# Mutating a nanobody against a helical face of EspC

The nanobody covered a helical surface of EspC, the excreted virulence factor of Cellulomonas sp. SLBN-39, where aromatic and aliphatic side chains lay among polar and charged ones. All structures and outcomes here were computed, and none was measured at the bench.

Target sequence: MVSTPSTHPPDSSEAFERLLEDRGRALDAAGDTDGAGGLSSVRGLIWYAKGHEGVISATRAYTFASHRAEAYEQEADLYAHAGDVAREQVARRAAAAIRDVMAEGLGG

Starting nanobody: DVQLVESGGGSVQAGGSLRLSCAASGKTSRIYIMGWFRQAPGKEREGVAAGMTREGLTYYADSVKGRFTVSLDNAENTVYLQMNSLKPEDTALYYCAASLNLDFEFDNEDDYDYWGQGTQVTVSS

Here is the predicted structure of the unmutated complex.
């Protein structure tokens, strides 16, 4: 019998990409297009990096996600300070979606 | 309220190199993209290269790939453009630009919120 170790999650970004896609579709179906948009933004960063670097690691993909969530949170804070509740909430939903998927992917 | 100041332009012969710098000052924490555009006499301004301040990804026009390198120093809020193997066709006024938009196309002028005054690059045969 040949058993390839069914793996630890691969070191590549692939599993995280699938999770982003699956959760993005679920958020869209539930009407949270802002959250889905946040996930799509991270997928775009990963896709672009793969085109230039080839395979990228899961760690690097999570780093992209973390940086993008931080940017959305910064925007949300600025909109809150300006009293723009609508734009604040868009940015917060995007950031929250990213962070939720990151937590799920790390095996939380 | 961001100000961008370019420097490093000048004249070189074909095959030479130049390094442009652009320092950002003011409320720079919201700058997510810094990039370079250029405009030759009688032509439309075109995107050259850009870099994402947080993610570190870089973008290049096809005409400069392999010859130009954009880099960022986030601690100094400065973007650089290293231009190697310069050609007479690279002669232009080079503009630094900064974007506050997370959702952007690197070569679309409308996605950039702040602009420098430009620095001249002249490449002679």
């Amino acid at each position: 019998m040949v058993s390839t170790p069914s793996t630890h999650p691969p070191d590549s970004s692939e599993a995280f990409e699938r999770l982003l896609e699956d959760r993005g579709r679920a958020l869209d179906a539930a009407g949270d297009t802002d959250g889905a948009g946040g996930l799509s933004s991270v997928r775009g960063l990963i896709w672009y990096a793969k085109g230039h670097e080839g395979v990228i690691s899961a760690t690097r993909a999570y780093t992209f996600a973390s940086h993008r969530a931080e940017a959305y949170e910064q925007e949300a804070d600025l909109y809150a300070h300006a009293g723009d509740v609508a734009r604040e909430q868009v940015a917060r939903r995007a950031a929250a979606a990213i962070r939720d998927v990151m937590a799920e992917g790390l095996g939380g | 309220d961001v100000q961008l100041v370019e420097s490093g332009g000048g004249s070189v012969q074909a095959g030479g190199s130049l390094r442009l710098s652009c320092a950002a000052s003011g409320k720079t924490s919201r700058i997510y993209i810094m990039g370079w555009f250029r405009q030759a006499p009688g032509k439309e301004r075109e995107g050259v290269a850009a870099g994402m301040t947080r993610e570190g990804l870089t973008y290049y026009a096809d005409s400069v790939k392999g010859r130009f390198t954009v880099s960022l120093d986030n601690a100094e809020n400065t973007v650089y453009l290293q231009m190697n193997s310069l050609k007479p066709e690279d002669t232009a006024l080079y503009y630094c630009a900064a974007s506050l938009n997370l959702d952007f196309e690197f070569d679309n002028e409308d996605d950039y919120d702040y602009w420098g005054q430009g620095t001249q690059v002249t490449v002679s045969s």

Residues were numbered sequentially along each chain, without an antibody scheme. At the start, the binder's CDR1 loop met target Ala71, Gln74, Glu75 and Leu78. CDR2 stretched from target Leu45 and Tyr48 across Phe64 to His67 and Gln74, and CDR3 touched target Ala71 and Tyr72. Each mutant was made from the best binder so far, called the template.

## CDR2 and CDR3 on the helices

The first mutant combined Leu57 to Ile with Glu105 to Thr and was predicted to be a far weaker binder than the template. Leu57 had rested against target Leu45, Tyr48, Ala49 and Phe64, whereas Glu105 had no steady partner. The mutant could not be placed reliably, and neither mutation could be singled out.

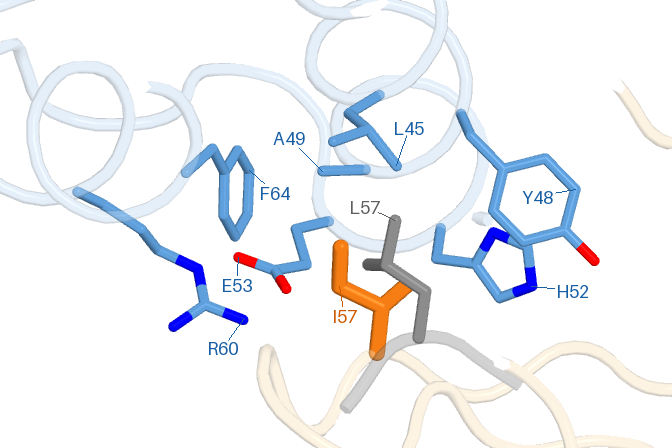
Leu57 to Ile near target Leu45, Tyr48, Ala49 and Phe64, with the old side chain gray, the new one orange and target residues blue. Dashes in these pictures mark polar contacts in a single prediction; the discussion ignores those that don't recur across predictions.

With Leu102 to Lys, the binder was expected to bind much less avidly. The leucine had lain against target Ala71 and Tyr72, and the lysine mutant found no convincing pose. A charge was probably unwelcome on that largely nonpolar patch.

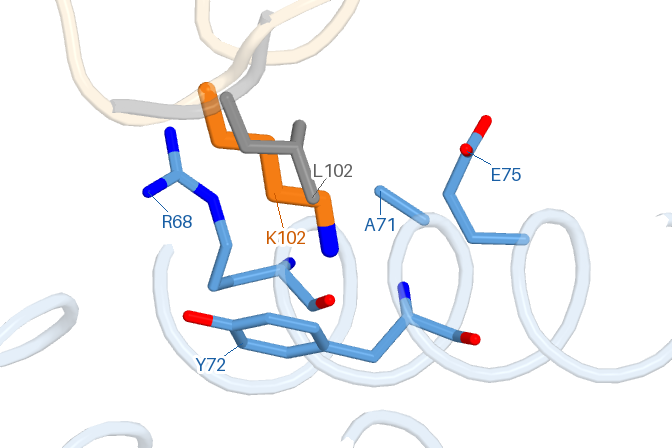
Leu102 to Lys, laid onto the template's pose, beside target Arg68, Ala71 and Tyr72.

## Around target Leu78, Tyr48 and His52

For Ser29 to Phe with Tyr59 to Ile, predicted binding was higher, and this mutant became the template. Position 29 traded a backbone hydrogen bond to target Gln74 for packing against Leu78, a natural partner for a phenyl ring. Ile59 kept contact with target Tyr48 and added His52. Binder Tyr60 and Lys65 also reached that histidine, while Thr58 lost its backbone bond to target Tyr48. Either mutation could have supplied the gain.

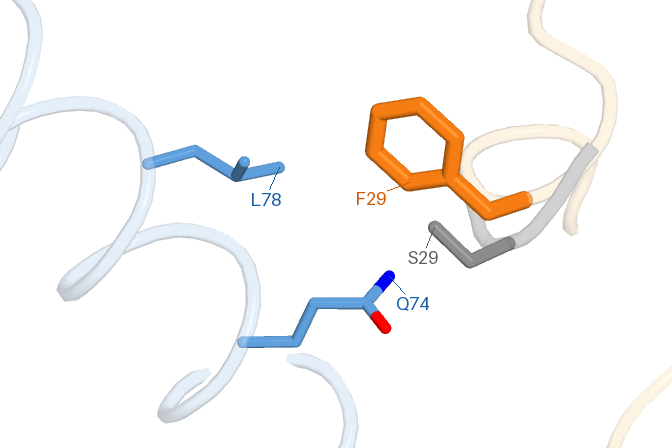
Ser29 to Phe beside target Gln74 and Leu78.

With Leu57 to Ile alone, modelled engagement of the target intensified, and the mutation was kept. In this template Leu57 touched target Leu45, Tyr48 and Ala49, and isoleucine restored contact with Phe64 as well. Binder Met52 gained packing against target Tyr48, as did binder Arg54 against target His67. Branching closer to the backbone seemed to suit this hydrophobic patch. The earlier loss therefore probably reflected Glu105 to Thr or the different template.

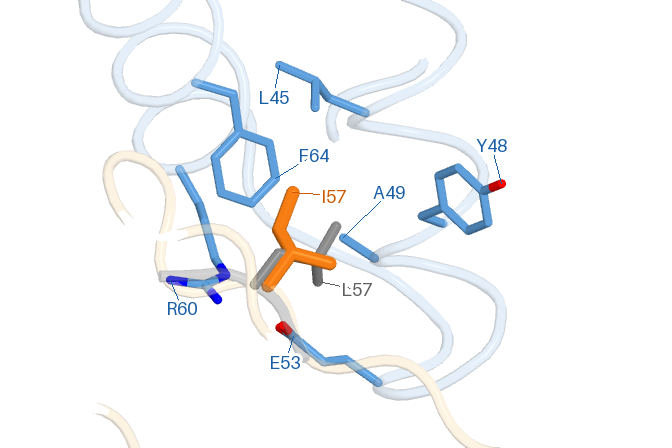
Leu57 to Ile among target Leu45, Tyr48, Ala49 and Phe64.

## CDR3 and its neighbouring loops

Under Leu102 to Met with Asp107 to Val, predicted affinity went down sharply. Methionine kept the leucine's packing against target Arg68, Ala71 and Tyr72 and its backbone hydrogen bond to Arg68. Position 107 had no steady partner before or after, so the contacts did not explain the loss.

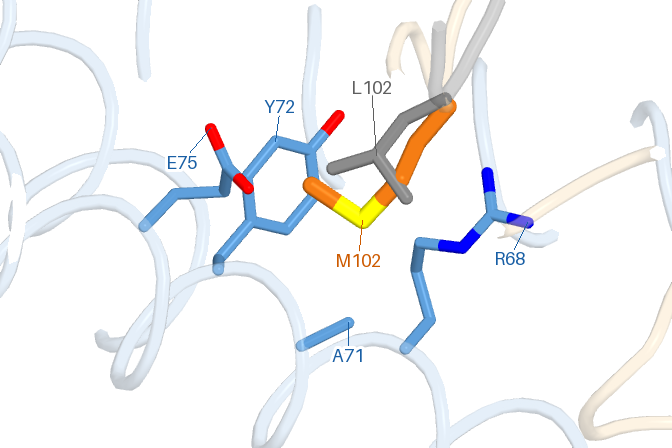
Leu102 to Met beside target Arg68, Ala71 and Tyr72.

The mutant carrying Thr58 to Gln and Phe104 to Trp was computed to be the stronger binder and became the template. Thr58 had only grazed target His52, whereas the longer glutamine hydrogen-bonded to it. The broader ring of Trp104 turned a marginal touch on target Tyr48 into packing. Binder Phe106 also settled against that tyrosine and bonded to it through the backbone. Extra reach plausibly helped, though the two mutations were not separated here.

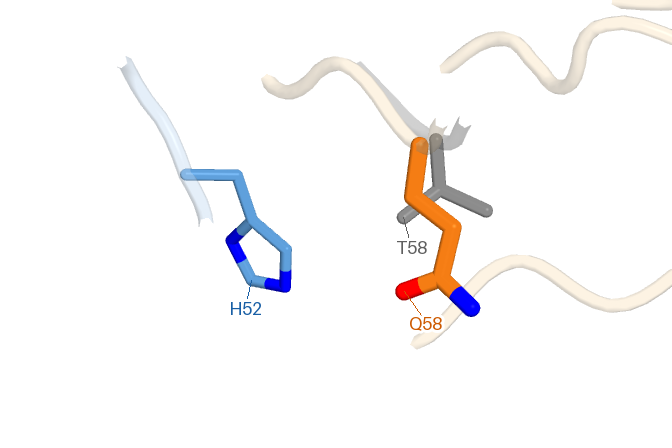
Thr58 to Gln beside target His52.

The binder with Phe29 to Leu and Leu102 to Phe was expected to bind far less avidly. Leu29 barely reached target Leu78 and lacked the backbone bond to Gln74 that Phe29 made in this template. Phe102 added target Ser41 to its packing but lost the backbone bond to Arg68. Binder Tyr32 lost its bond to target Gln74, and binder Arg54 and Glu55 stopped packing against target His67, suggesting a wider disturbance.

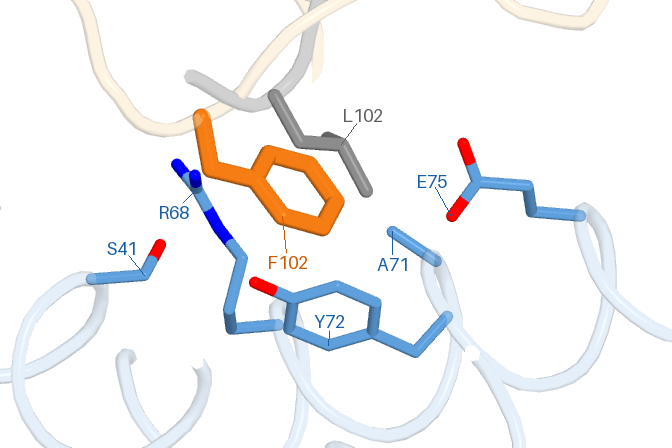
Leu102 to Phe among target Ser41, Arg68, Ala71 and Tyr72.

For Arg54 to Asn with Phe106 to Met, computed binding was much lower, and no reliable pose emerged. Arg54 had lain along target His67 and Ala71, bonding to His67 through the backbone and also to Gln74. Asparagine was probably too short for that span, but the loss of the Phe106 ring from target Tyr48 could also have mattered.

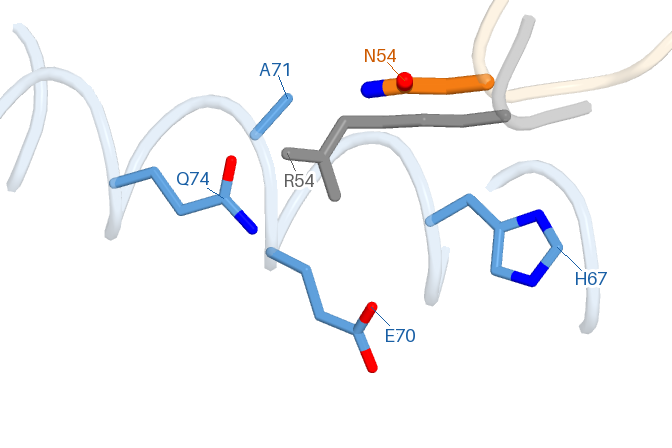
Arg54 to Asn near target His67, Ala71 and Gln74.

With Ile57 to Met and Leu102 to Phe, predicted engagement waned severely. No trustworthy pose remained to compare with Ile57 on the patch around target Leu45, or Leu102 on target Arg68, Ala71 and Tyr72. Phe102 had now appeared in two poor mutants, hinting at excess bulk, although it was never tested alone.

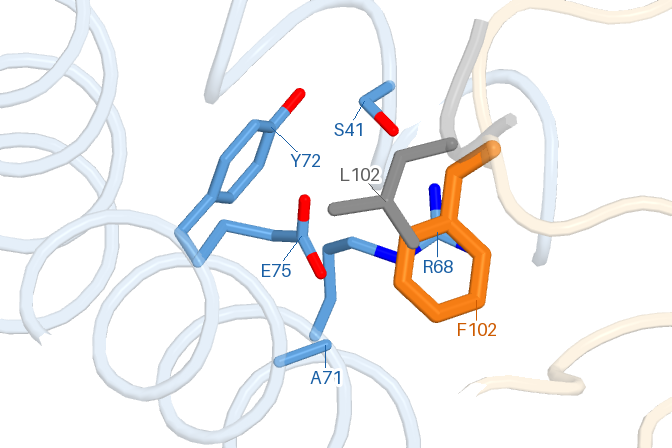
Leu102 to Phe, laid onto the template's pose, near target Ser41, Arg68, Ala71 and Tyr72.

## The Tyr48 and Leu78 patches of the target

Under Ile59 to Gln with Phe106 to Pro, modelled affinity fell steeply, and the binder's placement became uncertain. Both original side chains had leaned on target Tyr48. Glutamine made one contact position polar, while proline removed an aromatic ring and constrained the backbone, so either could have undone that packing.

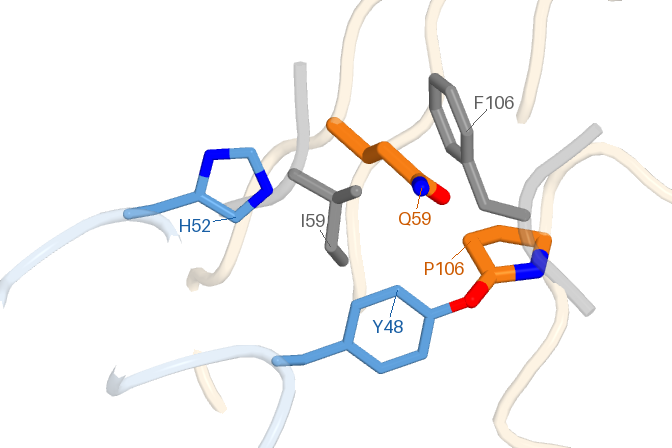
Ile59 to Gln and Phe106 to Pro near target Tyr48 and His52.

The Phe29 to Tyr mutant was predicted to be the weaker binder. Tyrosine retained both the backbone bond to target Gln74 and the packing against Leu78, so the contacts offered no explanation. The added hydroxyl may have been less suited to the leucine's surroundings.

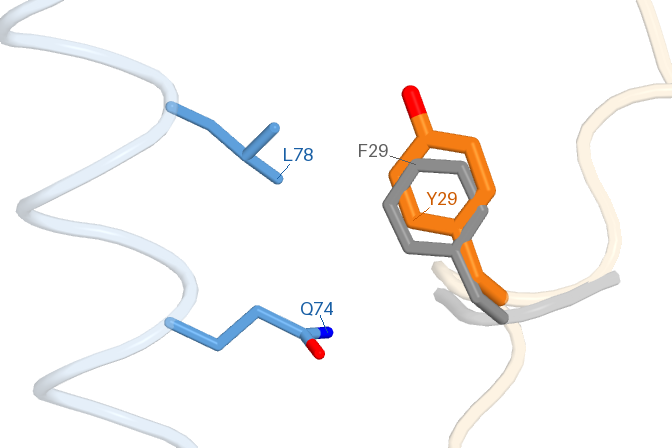
Phe29 to Tyr beside target Gln74 and Leu78.

## Along the target helix from His67 to Leu78

With Leu102 to Gln, the binder was expected to hold the target far less avidly. Leucine's fit against target Arg68, Ala71 and Tyr72 gave way to no dependable pose. Since glutamine is neutral, polarity seemed to be costly here even without a charge.

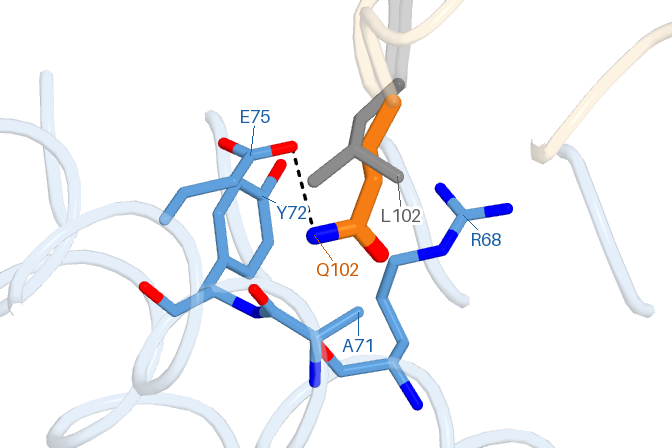
Leu102 to Gln beside target Arg68, Ala71 and Tyr72.

For Arg54 to Tyr with Ile59 to Leu, predicted binding was far lower, and the complex could not be modelled with confidence. A rigid ring probably could not follow arginine's path past target His67 and Ala71 to Gln74. The altered branching at position 59, beside target Tyr48, might have contributed.

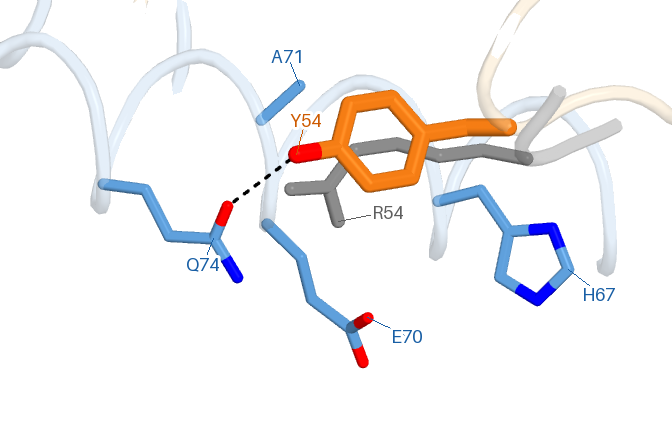
Arg54 to Tyr near target His67, Ala71 and Gln74.

With Tyr32 to Asn and Arg54 to Lys, computed engagement waned greatly. Tyr32 had covered target Ala71 and Glu75 and hydrogen-bonded to Gln74 and Glu75, whereas asparagine made no lasting contact. Lys54 kept the positive charge but only brushed target His67. Binder Phe29 came off target Leu78 and binder Glu55 off target His67, and new packing by binder Gln58 against target His52 did not compensate.

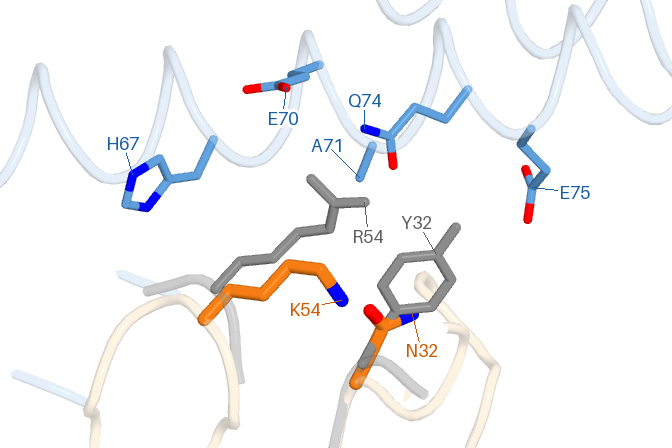
Arg54 to Lys and Tyr32 to Asn near target His67, Ala71, Gln74 and Glu75.

Under Leu102 to Glu, predicted affinity dropped heavily, leaving no credible pose. Target Arg68 might have seemed a salt-bridge partner, but leucine had used it, with Ala71 and Tyr72, as a packing surface. Together with lysine and glutamine, this result pointed to a need for nonpolar character.

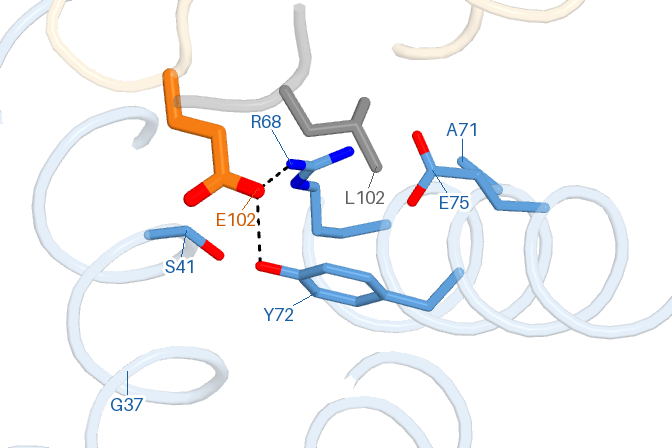
Leu102 to Glu among target Ser41, Arg68, Ala71, Tyr72 and Glu75.

The mutant pairing Phe29 to Leu with Phe106 to Gly was modelled as a much weaker binder. Leu29 kept the backbone bond to target Gln74 but packed there instead of on Leu78. Gly106 scarcely touched target Tyr48, which binder Met52 and Ile57 also left. At target His52, binder Gln58 lost its hydrogen bond while Ile59 gained packing. The Phe106 ring may have helped organize this cluster, though its effect was not isolated.

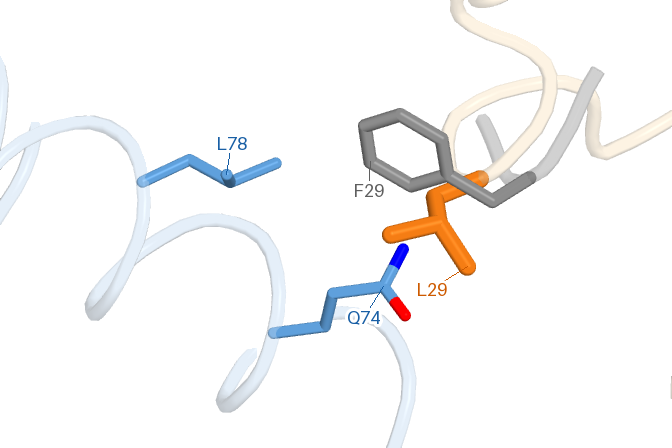
Phe29 to Leu beside target Gln74 and Leu78.

The binder with Arg54 to Gln was expected to bind much less avidly. Glutamine only skimmed target His67, losing the backbone bond there, the packing against Ala71 and the hydrogen bond to Gln74. This single mutation suggested that arginine's length and guanidinium group mattered beyond simple polarity.

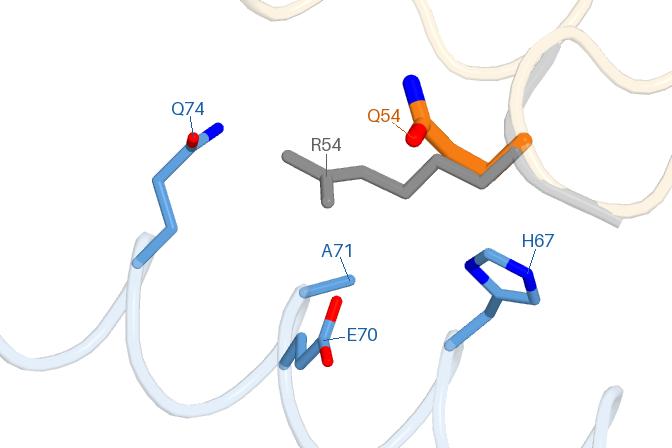
Arg54 to Gln near target His67, Ala71 and Gln74.

## The target surface from Leu45 to His52

For Phe106 to Tyr, computed binding was far lower. Phe106 had packed against target Tyr48 and bonded to it through the backbone, yet one added hydroxyl left the pose unresolved. The site may have lacked room or a partner for that group.

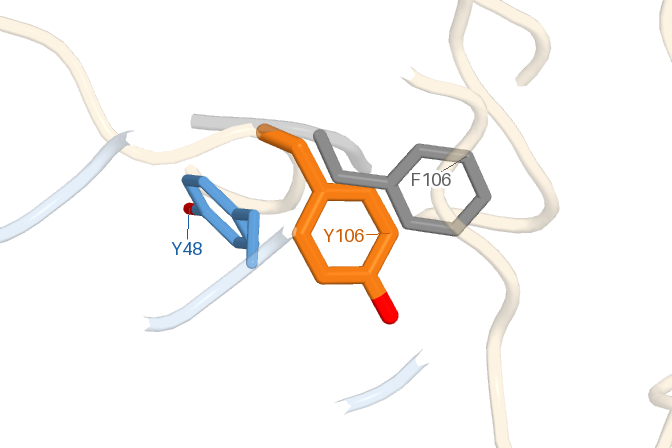
Phe106 to Tyr beside target Tyr48.

With Ile57 to Leu and Gln58 to Thr, both returns to starting residues, predicted engagement waned. Leu57 kept target Tyr48, Ala49 and Phe64 but lost Leu45, and Thr58 lost the hydrogen bond to target His52. Binder Met52 left target Tyr48. New contacts from binder Ile59, Tyr60 and Lys65 to target His52 apparently did not make up the difference.

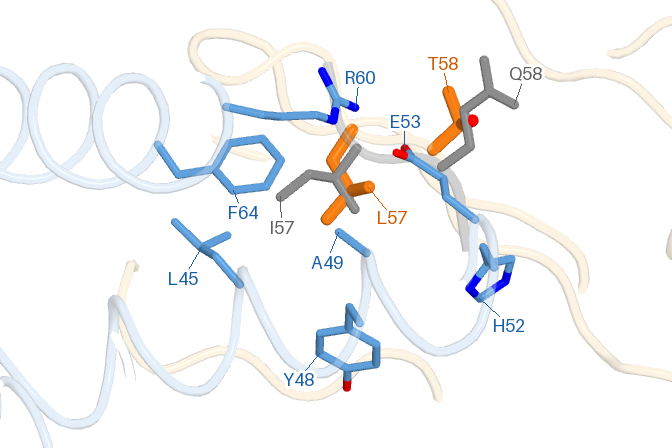
Ile57 to Leu and Gln58 to Thr near target Leu45, Tyr48, His52 and Phe64.

## The whole interface

The best design carried Ser29 to Phe, Leu57 to Ile, Thr58 to Gln, Tyr59 to Ile and Phe104 to Trp. Its interface was confidently modelled, and it was predicted to bind far better than the starting nanobody.

Final sequence: DVQLVESGGGSVQAGGSLRLSCAASGKTFRIYIMGWFRQAPGKEREGVAAGMTREGIQIYADSVKGRFTVSLDNAENTVYLQMNSLKPEDTALYYCAASLNLDWEFDNEDDYDYWGQGTQVTVSS

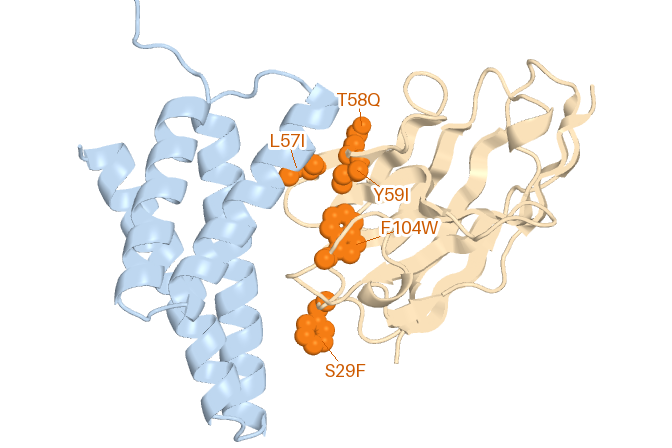
The final complex, with the target pale blue, the binder pale orange and side chains that differ from the start as orange spheres.

The predictions favored a hydrophobic cluster around target Tyr48, built from binder Met52, Ile57, Ile59, Trp104 and Phe106, with Gln58 hydrogen-bonding to target His52 nearby. Of the retained mutations, only Leu57 to Ile was shown to help by itself.

Along the target helix from His67 to Leu78, they favored arginine at binder position 54 to reach from target His67 to Gln74, leucine at 102 against target Arg68, Ala71 and Tyr72, and phenylalanine at 29 against target Leu78. Binder Tyr32 supplied both packing and hydrogen bonds but was changed only in a pair. Salt bridges from binder Arg30 to target Glu75 and from binder Glu55 to target Arg68 were present but untested.

The predictions argued against polar or charged residues at 102, glutamine at 54, and added hydroxyls on the rings at 29 and especially 106. Other replacements at 54, 102 and 106 also fared badly, though always alongside a second mutation.